# Substitutions in a minibinder against a Hyphomicrobiales protein

The target is a Hyphomicrobiales protein annotated as RNA signal recognition particle, or possibly one domain of it.

Target sequence: MFISGWVVPVPTDKREEFKKWAEVSVAFFKENGAIDAVNGWGDYVPDGQLTSLPMAVKLQPGETVVFGWIVWPDKETNDRTMQAMMVDPRFGPEQNPMPADGKRIIFGGFSLLNRM

Starting binder sequence: QPPLTHKERKRLLEQMQRDIRRYLAEQGIEVSEAEFDRAVAAAVYDVMKGYHVPPPAEEIVREVLR

Here is the predicted structure of the unmutated complex.
Amino acid sequence: MFISGWVVPVPTDKREEFKKWAEVSVAFFKENGAIDAVNGWGDYVPDGQLTSLPMAVKLQPGETVVFGWIVWPDKETNDRTMQAMMVDPRFGPEQNPMPADGKRIIFGGFSLLNRM
Amino acid sequence: QPPLTHKERKRLLEQMQRDIRRYLAEQGIEVSEAEFDRAVAAAVYDVMKGYHVPPPAEEIVREVLR
Repeated sequence: MFISGWVVPVPTDKREEFKKWAEVSVAFFKENGAIDAVNGWGDYVPDGQLTSLPMAVKLQPGETVVFGWIVWPDKETNDRTMQAMMVDPRFGPEQNPMPADGKRIIFGGFSLLNRM
Repeated sequence: QPPLTHKERKRLLEQMQRDIRRYLAEQGIEVSEAEFDRAVAAAVYDVMKGYHVPPPAEEIVREVLR
């Protein structure tokens, strides 16, 4: 299994707008073979000293950290799905703009090490 | 700078695929279909973040084949 994950700084007053965007994206990932897909709205996210999630995304006043991930059967499914998402009109600014600064998103892909 | 429309993103995806294929051919590098898809997906993340110019093909390929 393969995991793709992200950390997103979202304006706190756009929580409901982000949730609606995320519902469209989660449905799209499931439609394309994702085993699971989640987004978490920051509850306790320490500011840190040396490093932290807020530092990693250059969190600004009035923003909340979102942490999320997708569990894929394999990385090939993730790779094809990301290409499909790029060209899908559901994610264009005309229909469904993401309510966050995309340039501060961090993301990566991970091979599964363990699972309970 | 205004976000790319899905049609603009489609053109950009096709351009990235062509550029990566051209670079691989020029370097004599053979890749599997899965390796090619991963290289394209790596470039897609920059566009999804709002960058209108993808990374150069040589940088993408170097990162994927590392």

All structures and binding effects described here are computed predictions, and none has been measured.

## Design 1: A41->V and M48->L

Engagement of the target by the A41->V, M48->L variant is predicted to intensify. Both positions lie in the binder's second helix. Alanine touches only target D79, whereas valine also reaches M82 and Q83. Leucine keeps methionine's contacts with target M85 and M86. Valine may fill spare room against the target helix, but neither substitution is tested alone. This design becomes the template.

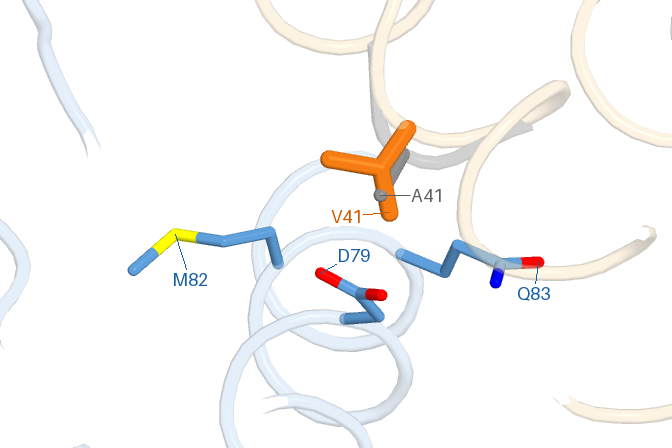
A41->V beside target D79, M82 and Q83, with the old side chain gray, the new one orange and target residues blue. These views use one predicted model apiece and draw its polar contacts as dashes; the text follows the consensus of the predictions, so the two can differ.

## Design 2: H6->F

Predicted binding by the H6->F variant trails that of the template. In the binder's first helix, histidine rests against target P89 and hydrogen bonds to E94 through side chain and backbone. Phenylalanine lies along target V87, D88 and P89 but forms no hydrogen bonds, suggesting that a purely nonpolar ring suits this loop less well. The template keeps H6.

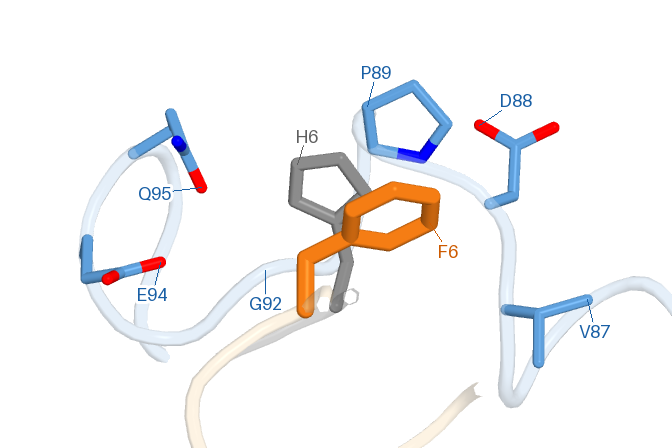
H6->F with target V87, D88, P89 and E94.

## Design 3: R38->E, V47->I and K49->R

Together, R38->E, V47->I and K49->R seem to help predicted binding. All are in the second helix. Binder R38 forms a salt bridge with target D79 but sits near the like charge of target K75. Glutamate pairs with K75 instead, plausibly turning repulsion into attraction.

Binder I47 still touches target M86. Binder R49 retains contact with target G102 and F107 and the backbone hydrogen bond with K103, while losing I105. The credit cannot be divided, and all three substitutions enter the template.

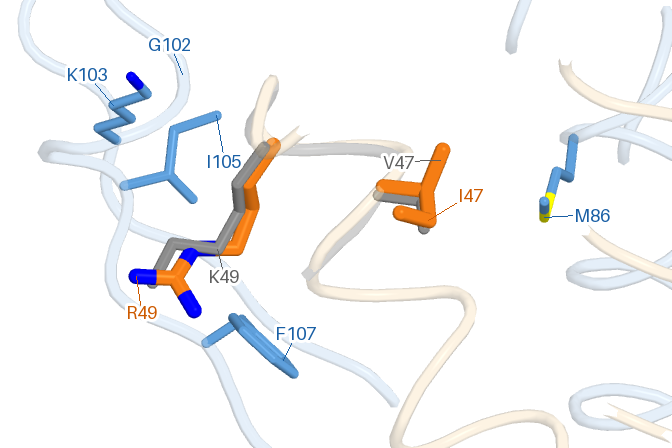
K49->R and V47->I with target M86, G102, K103, I105 and F107.

## Design 4: Y51->F

For the Y51->F variant, the interface is predicted to bind worse. Either ring, in the loop after the second helix, leans on target K103, and binder R49 even gains a hydrogen bond to the backbone of target I105. The contacts do not explain the cost of removing the hydroxyl. The template is unchanged.

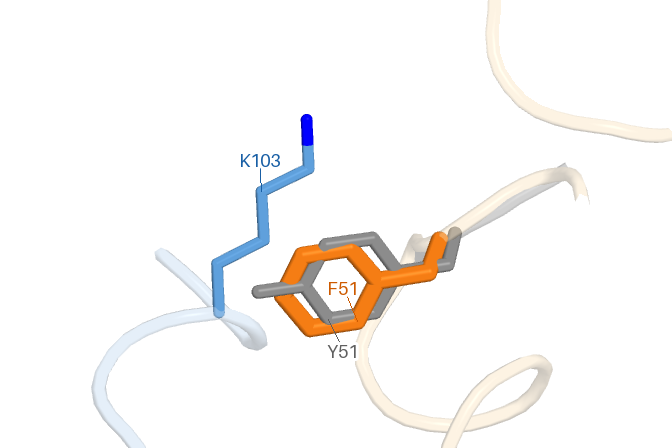
Y51->F next to target K103.

## Design 5: D37->T and R49->E

With D37->T and R49->E, the binder is expected to hold the target far less firmly. In the template's second helix, D37 hydrogen bonds to target Q83, and R49 meets target G102, K103 and F107. The variant cannot be placed reliably, so its contacts are unknown. Losing the carboxylate at 37 or reversing the charge at 49 could be responsible, and neither is kept.

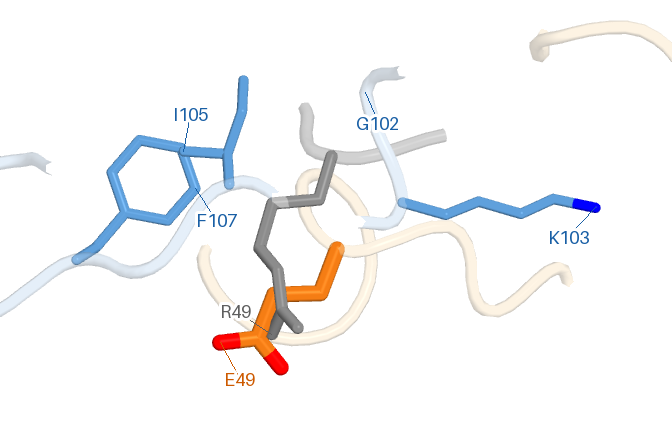
R49->E with target G102, K103, I105 and F107.

## Design 6: A39->L and Y51->F

Modelled engagement of the target strengthens with A39->L and Y51->F. Binder position 39, in the second helix, has no lasting target contact before or after, and F51 touches target K103 as tyrosine does. Since Y51->F alone hurts this same template, the gain points to L39. Leucine may act indirectly, perhaps by improving the binder's internal packing. Both substitutions are carried forward.

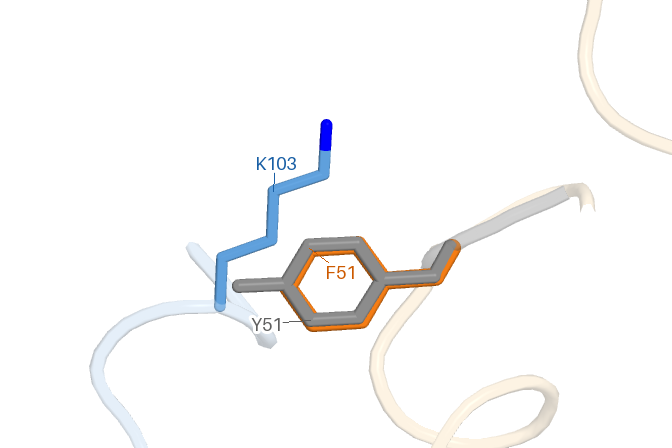
Y51->F alongside target K103.

## Design 7: M16->T

Computed binding by the M16->T variant falls far behind that of the template. Methionine reaches from the first helix to target M86, whereas threonine has no consistent partner on the target. Binder L12 also loses touch with M86. A short, polar, branched side chain probably supports both the helix and this hydrophobic patch poorly. The template retains M16.

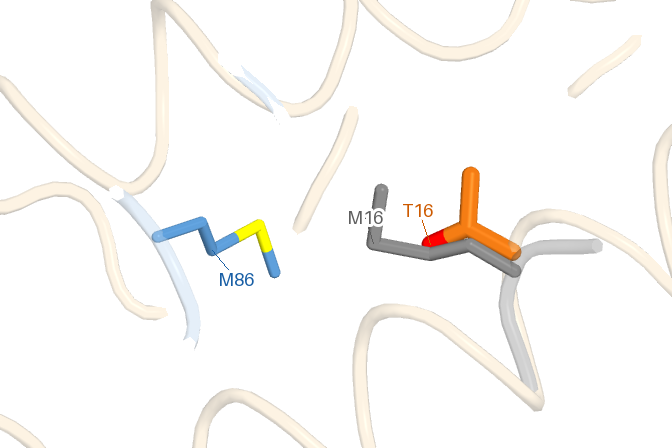
M16->T near target M86.

## Design 8: H6->W

The H6->W substitution seems to do essentially nothing to predicted binding. Like phenylalanine, tryptophan gives up the hydrogen bonding to target E94 and spreads over V87, D88 and P89. However, it also hydrogen bonds to the backbone of target V87. That may be why it breaks even: its ring has an NH donor, which phenylalanine lacks. H6 stays in the template.

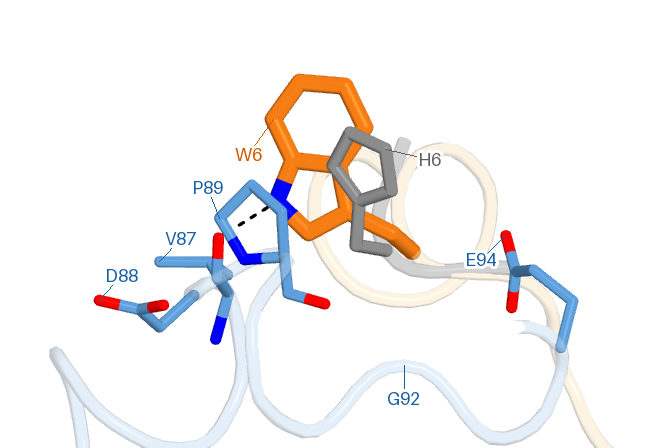
H6->W with target V87, D88, P89 and E94.

## Design 9: Q17->V and E38->H

For the Q17->V, E38->H variant, the modelled interface binds far worse. Binder Q17, in the first helix, normally hydrogen bonds to target Q83, and binder E38 pairs with target K75. No dependable arrangement emerges for the variant. Valine's side chain cannot hydrogen bond and histidine lacks the negative charge, so either could contribute. Both are dropped.

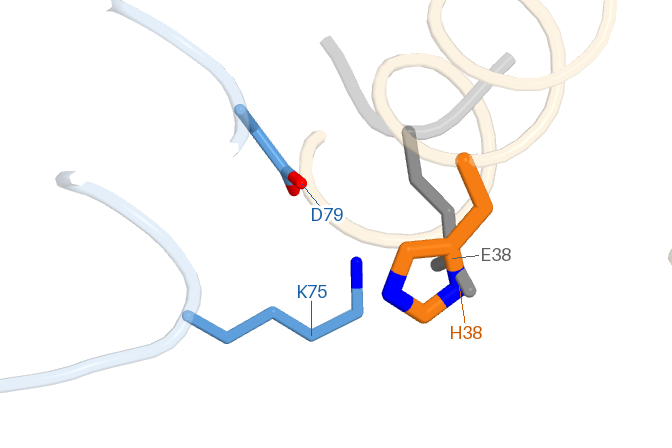
E38->H with target K75 and D79.

## Design 10: R9->N and F51->L

With R9->N and F51->L, the binder is predicted to hold the target less firmly. From the first helix, R9 touches target M86 and P93 and hydrogen bonds to the backbone of F91. The shorter asparagine reaches only M86, bonding to its backbone, and binder H6 loses its hydrogen bonding to target E94. Binder L51 still meets target K103. Reduced reach may loosen the hold on the target loop, though the lost ring at 51 could matter too. The template stands.

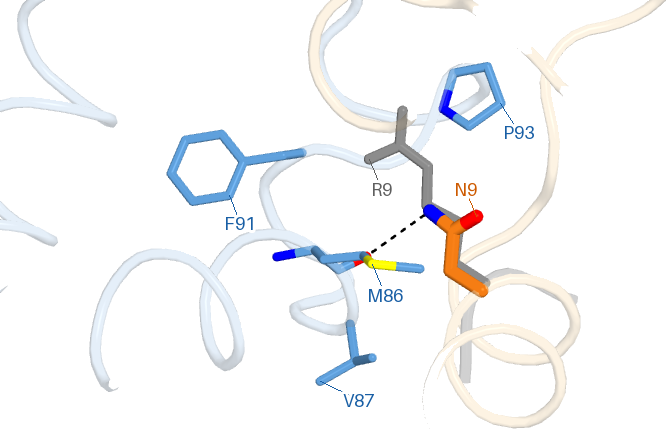
R9->N with target M86, V87, F91 and P93.

## Design 11: K10->V and V40->Y

Predicted engagement by the K10->V, V40->Y variant wanes sharply. In the template, K10 of the first helix lies against target V87, and V40 of the second against target Q83. The variant's position is too uncertain to assign contacts. Tyrosine might crowd the interface, or valine might weaken the first helix. Neither is retained.

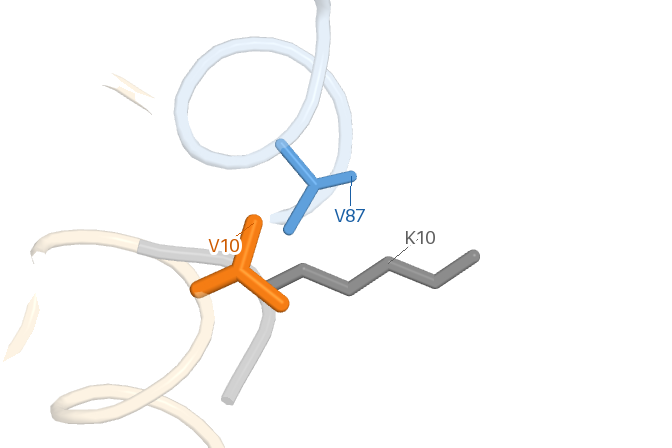
K10->V beside target V87.

## Design 12: R9->K and V41->I

Binding by the R9->K, V41->I variant is expected to trail the template's by a wide margin. Lysine keeps the charge and the contact with target M86 but loses F91 and P93, and binder H6 again lets go of target E94. Isoleucine stays on target D79 while exchanging Q83 for M82. Charge alone may be insufficient at position 9, although extra bulk at 41 is another possible cause. Both are discarded.

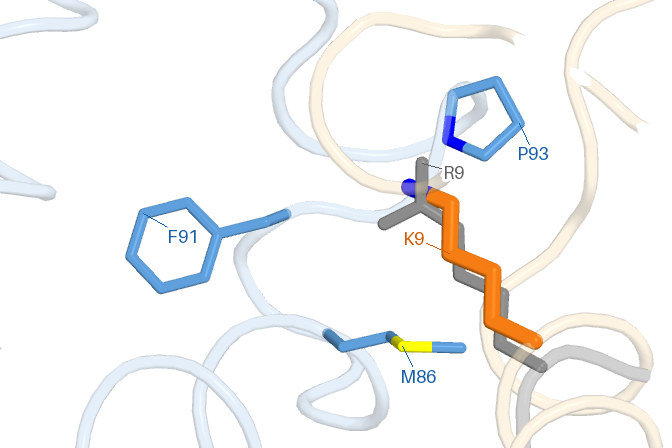
R9->K with target M86, F91 and P93.

## Design 13: E14->P

The E14->P substitution appears to help computed binding. Neither residue makes sustained target contact from this spot in the first helix. Elsewhere, binder L13 regains target Q83, while binder H6 touches target D88 and trades its side-chain hydrogen bond to E94 for one to the V87 backbone. Proline usually disrupts helices, but here a bend may seat the helix more favorably. P14 joins the template.

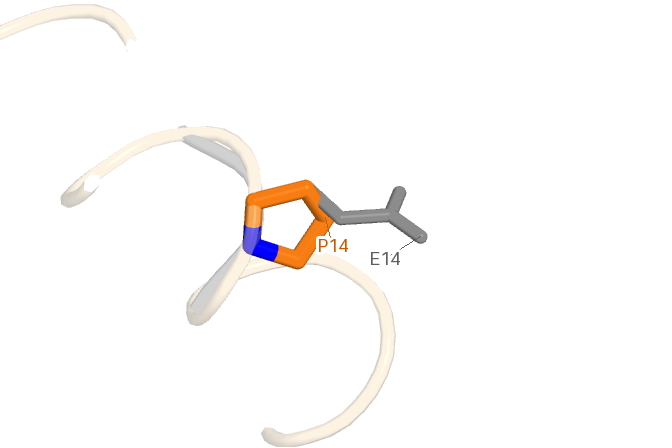
E14->P, with no target residue close enough to be drawn.

## Design 14: P3->V and V44->L

For the P3->V, V44->L variant, the interface is predicted to bind much worse. Valine in the binder's opening loop still touches target P93, and leucine in the second helix still meets target M82, Q83 and M86. However, binder L13 and V41 lose target Q83, and binder Y45 loses its hydrogen bond to target N78. The larger leucine may wedge the surfaces apart, though the loss of proline could contribute. The template keeps P3 and V44.

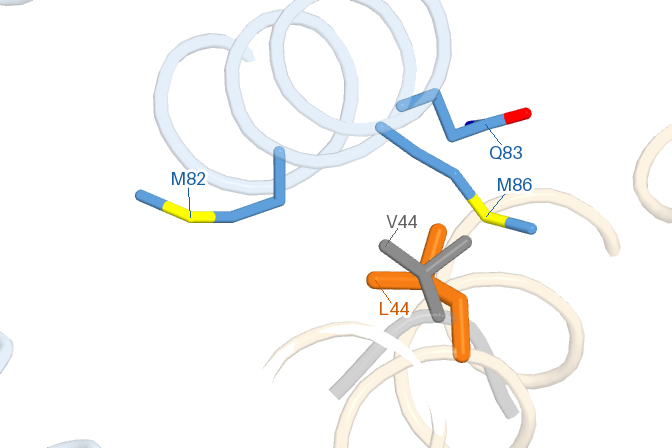
V44->L with target M82, Q83 and M86.

## Design 15: M16->I, E38->W and V44->M

With M16->I, E38->W and V44->M, the modelled binder grips the target far less firmly. Isoleucine only grazes target M86. Tryptophan lies against target K75 and D79 without glutamate's salt bridge, and binder M44 keeps target Q83 and M86 but loses M82. Binder L13 and Q17 also part from target Q83. Any of the substitutions could account for the decline, and none is adopted.

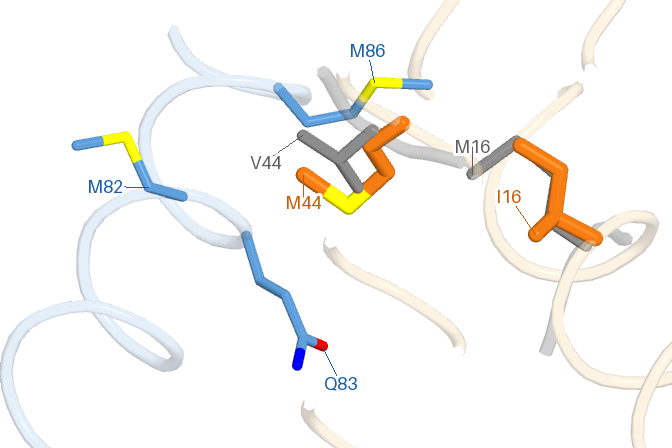
V44->M and M16->I with target M82, Q83 and M86.

## Design 16: R9->E and R49->H

Engagement by the R9->E, R49->H variant is predicted to drop steeply. Template R9 touches target M86, while template R49 rests on target F107 and hydrogen bonds to the backbone of G102 and K103. There is no trustworthy placement for the variant. Glutamate may be repelled by target D88 and E94, and histidine may lack arginine's reach. Both arginines stay.

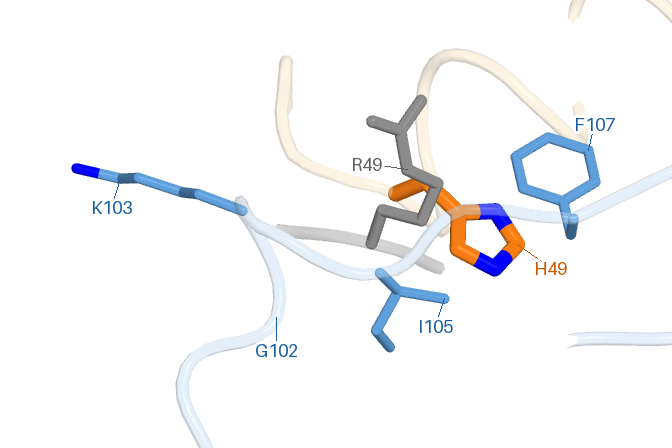
R49->H with target G102, K103, I105 and F107.

## Design 17: I47->Y

Predicted binding by the I47->Y variant falls far short of the template's. Tyrosine touches target M86 as isoleucine does, but binder L48 loses that residue, and binder R49 loses its hydrogen bond to the backbone of target G102. The ring is probably too large to fit without displacing its neighbors. I47 remains.

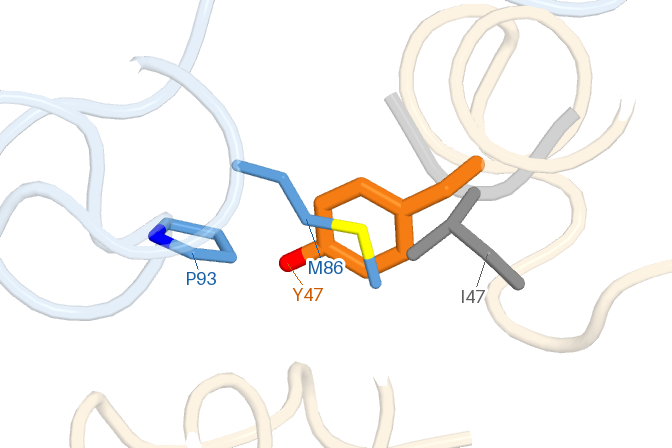
I47->Y with target M86 and P93.

## Design 18: L4->N, L12->F and L48->R

The combination of L4->N, L12->F and L48->R seems to hurt predicted binding badly. In the template, L4 of the opening loop just brushes target P93, L12 of the first helix meets target M86, and L48 covers target M85 and M86. How the variant would sit is unresolved. A charge against those methionines is a plausible cause, but the other substitutions cannot be excluded. None is carried forward.

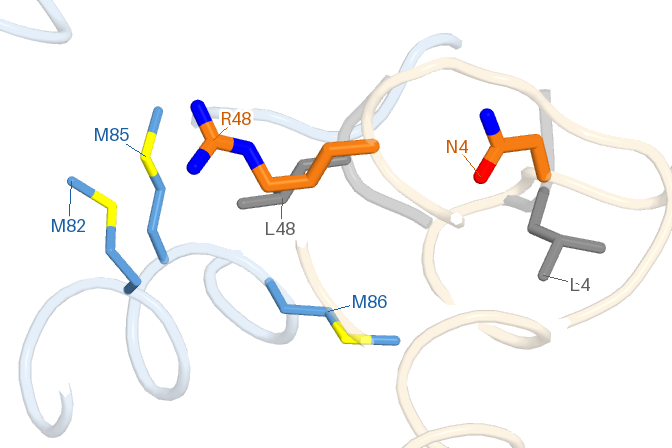
L48->R and L4->N with target M82, M85 and M86.

## The resulting binder

Design 13 is the best overall and is predicted to bind far better than the start. It carries E14->P, R38->E, A39->L, A41->V, V47->I, M48->L, K49->R and Y51->F.

Final binder sequence: QPPLTHKERKRLLPQMQRDIRRYLAEQGIEVSEAEFDELVVAAVYDILRGFHVPPPAEEIVREVLR

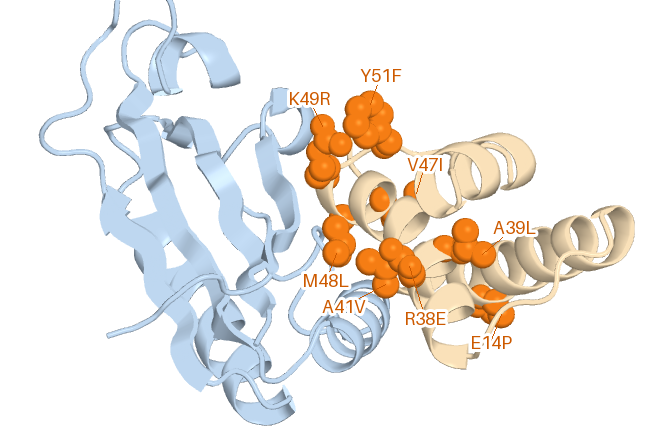
The whole final complex, with the target pale blue, the binder pale orange and side chains that differ from the start as orange spheres.

## What this target wants from a binder

The predictions favor a closely fitted hydrophobic surface around target M86, supplied by binder L12, L13, M16, V44, I47 and L48, with V41 and Y45 extending it over target M82. The clearest evidence is for a long nonpolar side chain at binder position 16 and a compact aliphatic one at 47.

Around that center, the favored design pairs binder E38 with target K75, binder Q17 and D37 with target Q83, and binder Y45 with target N78. It has arginines at 9 and 49, although these are only tested in combinations. Binder position 6 does best with a ring able to donate a hydrogen bond. Binder P14 and L39 suggest that positions away from the contact surface also matter.

The predictions argue directly against threonine at 16 and tyrosine at 47, and less strongly against phenylalanine at 6 or Y51->F on its own. With less certainty, because the substitutions come in groups, they disfavor extra bulk at binder positions 40, 41 and 44, a charge at 48, acidic residues at 9 or 49, and removing the polar partners of target K75 and Q83.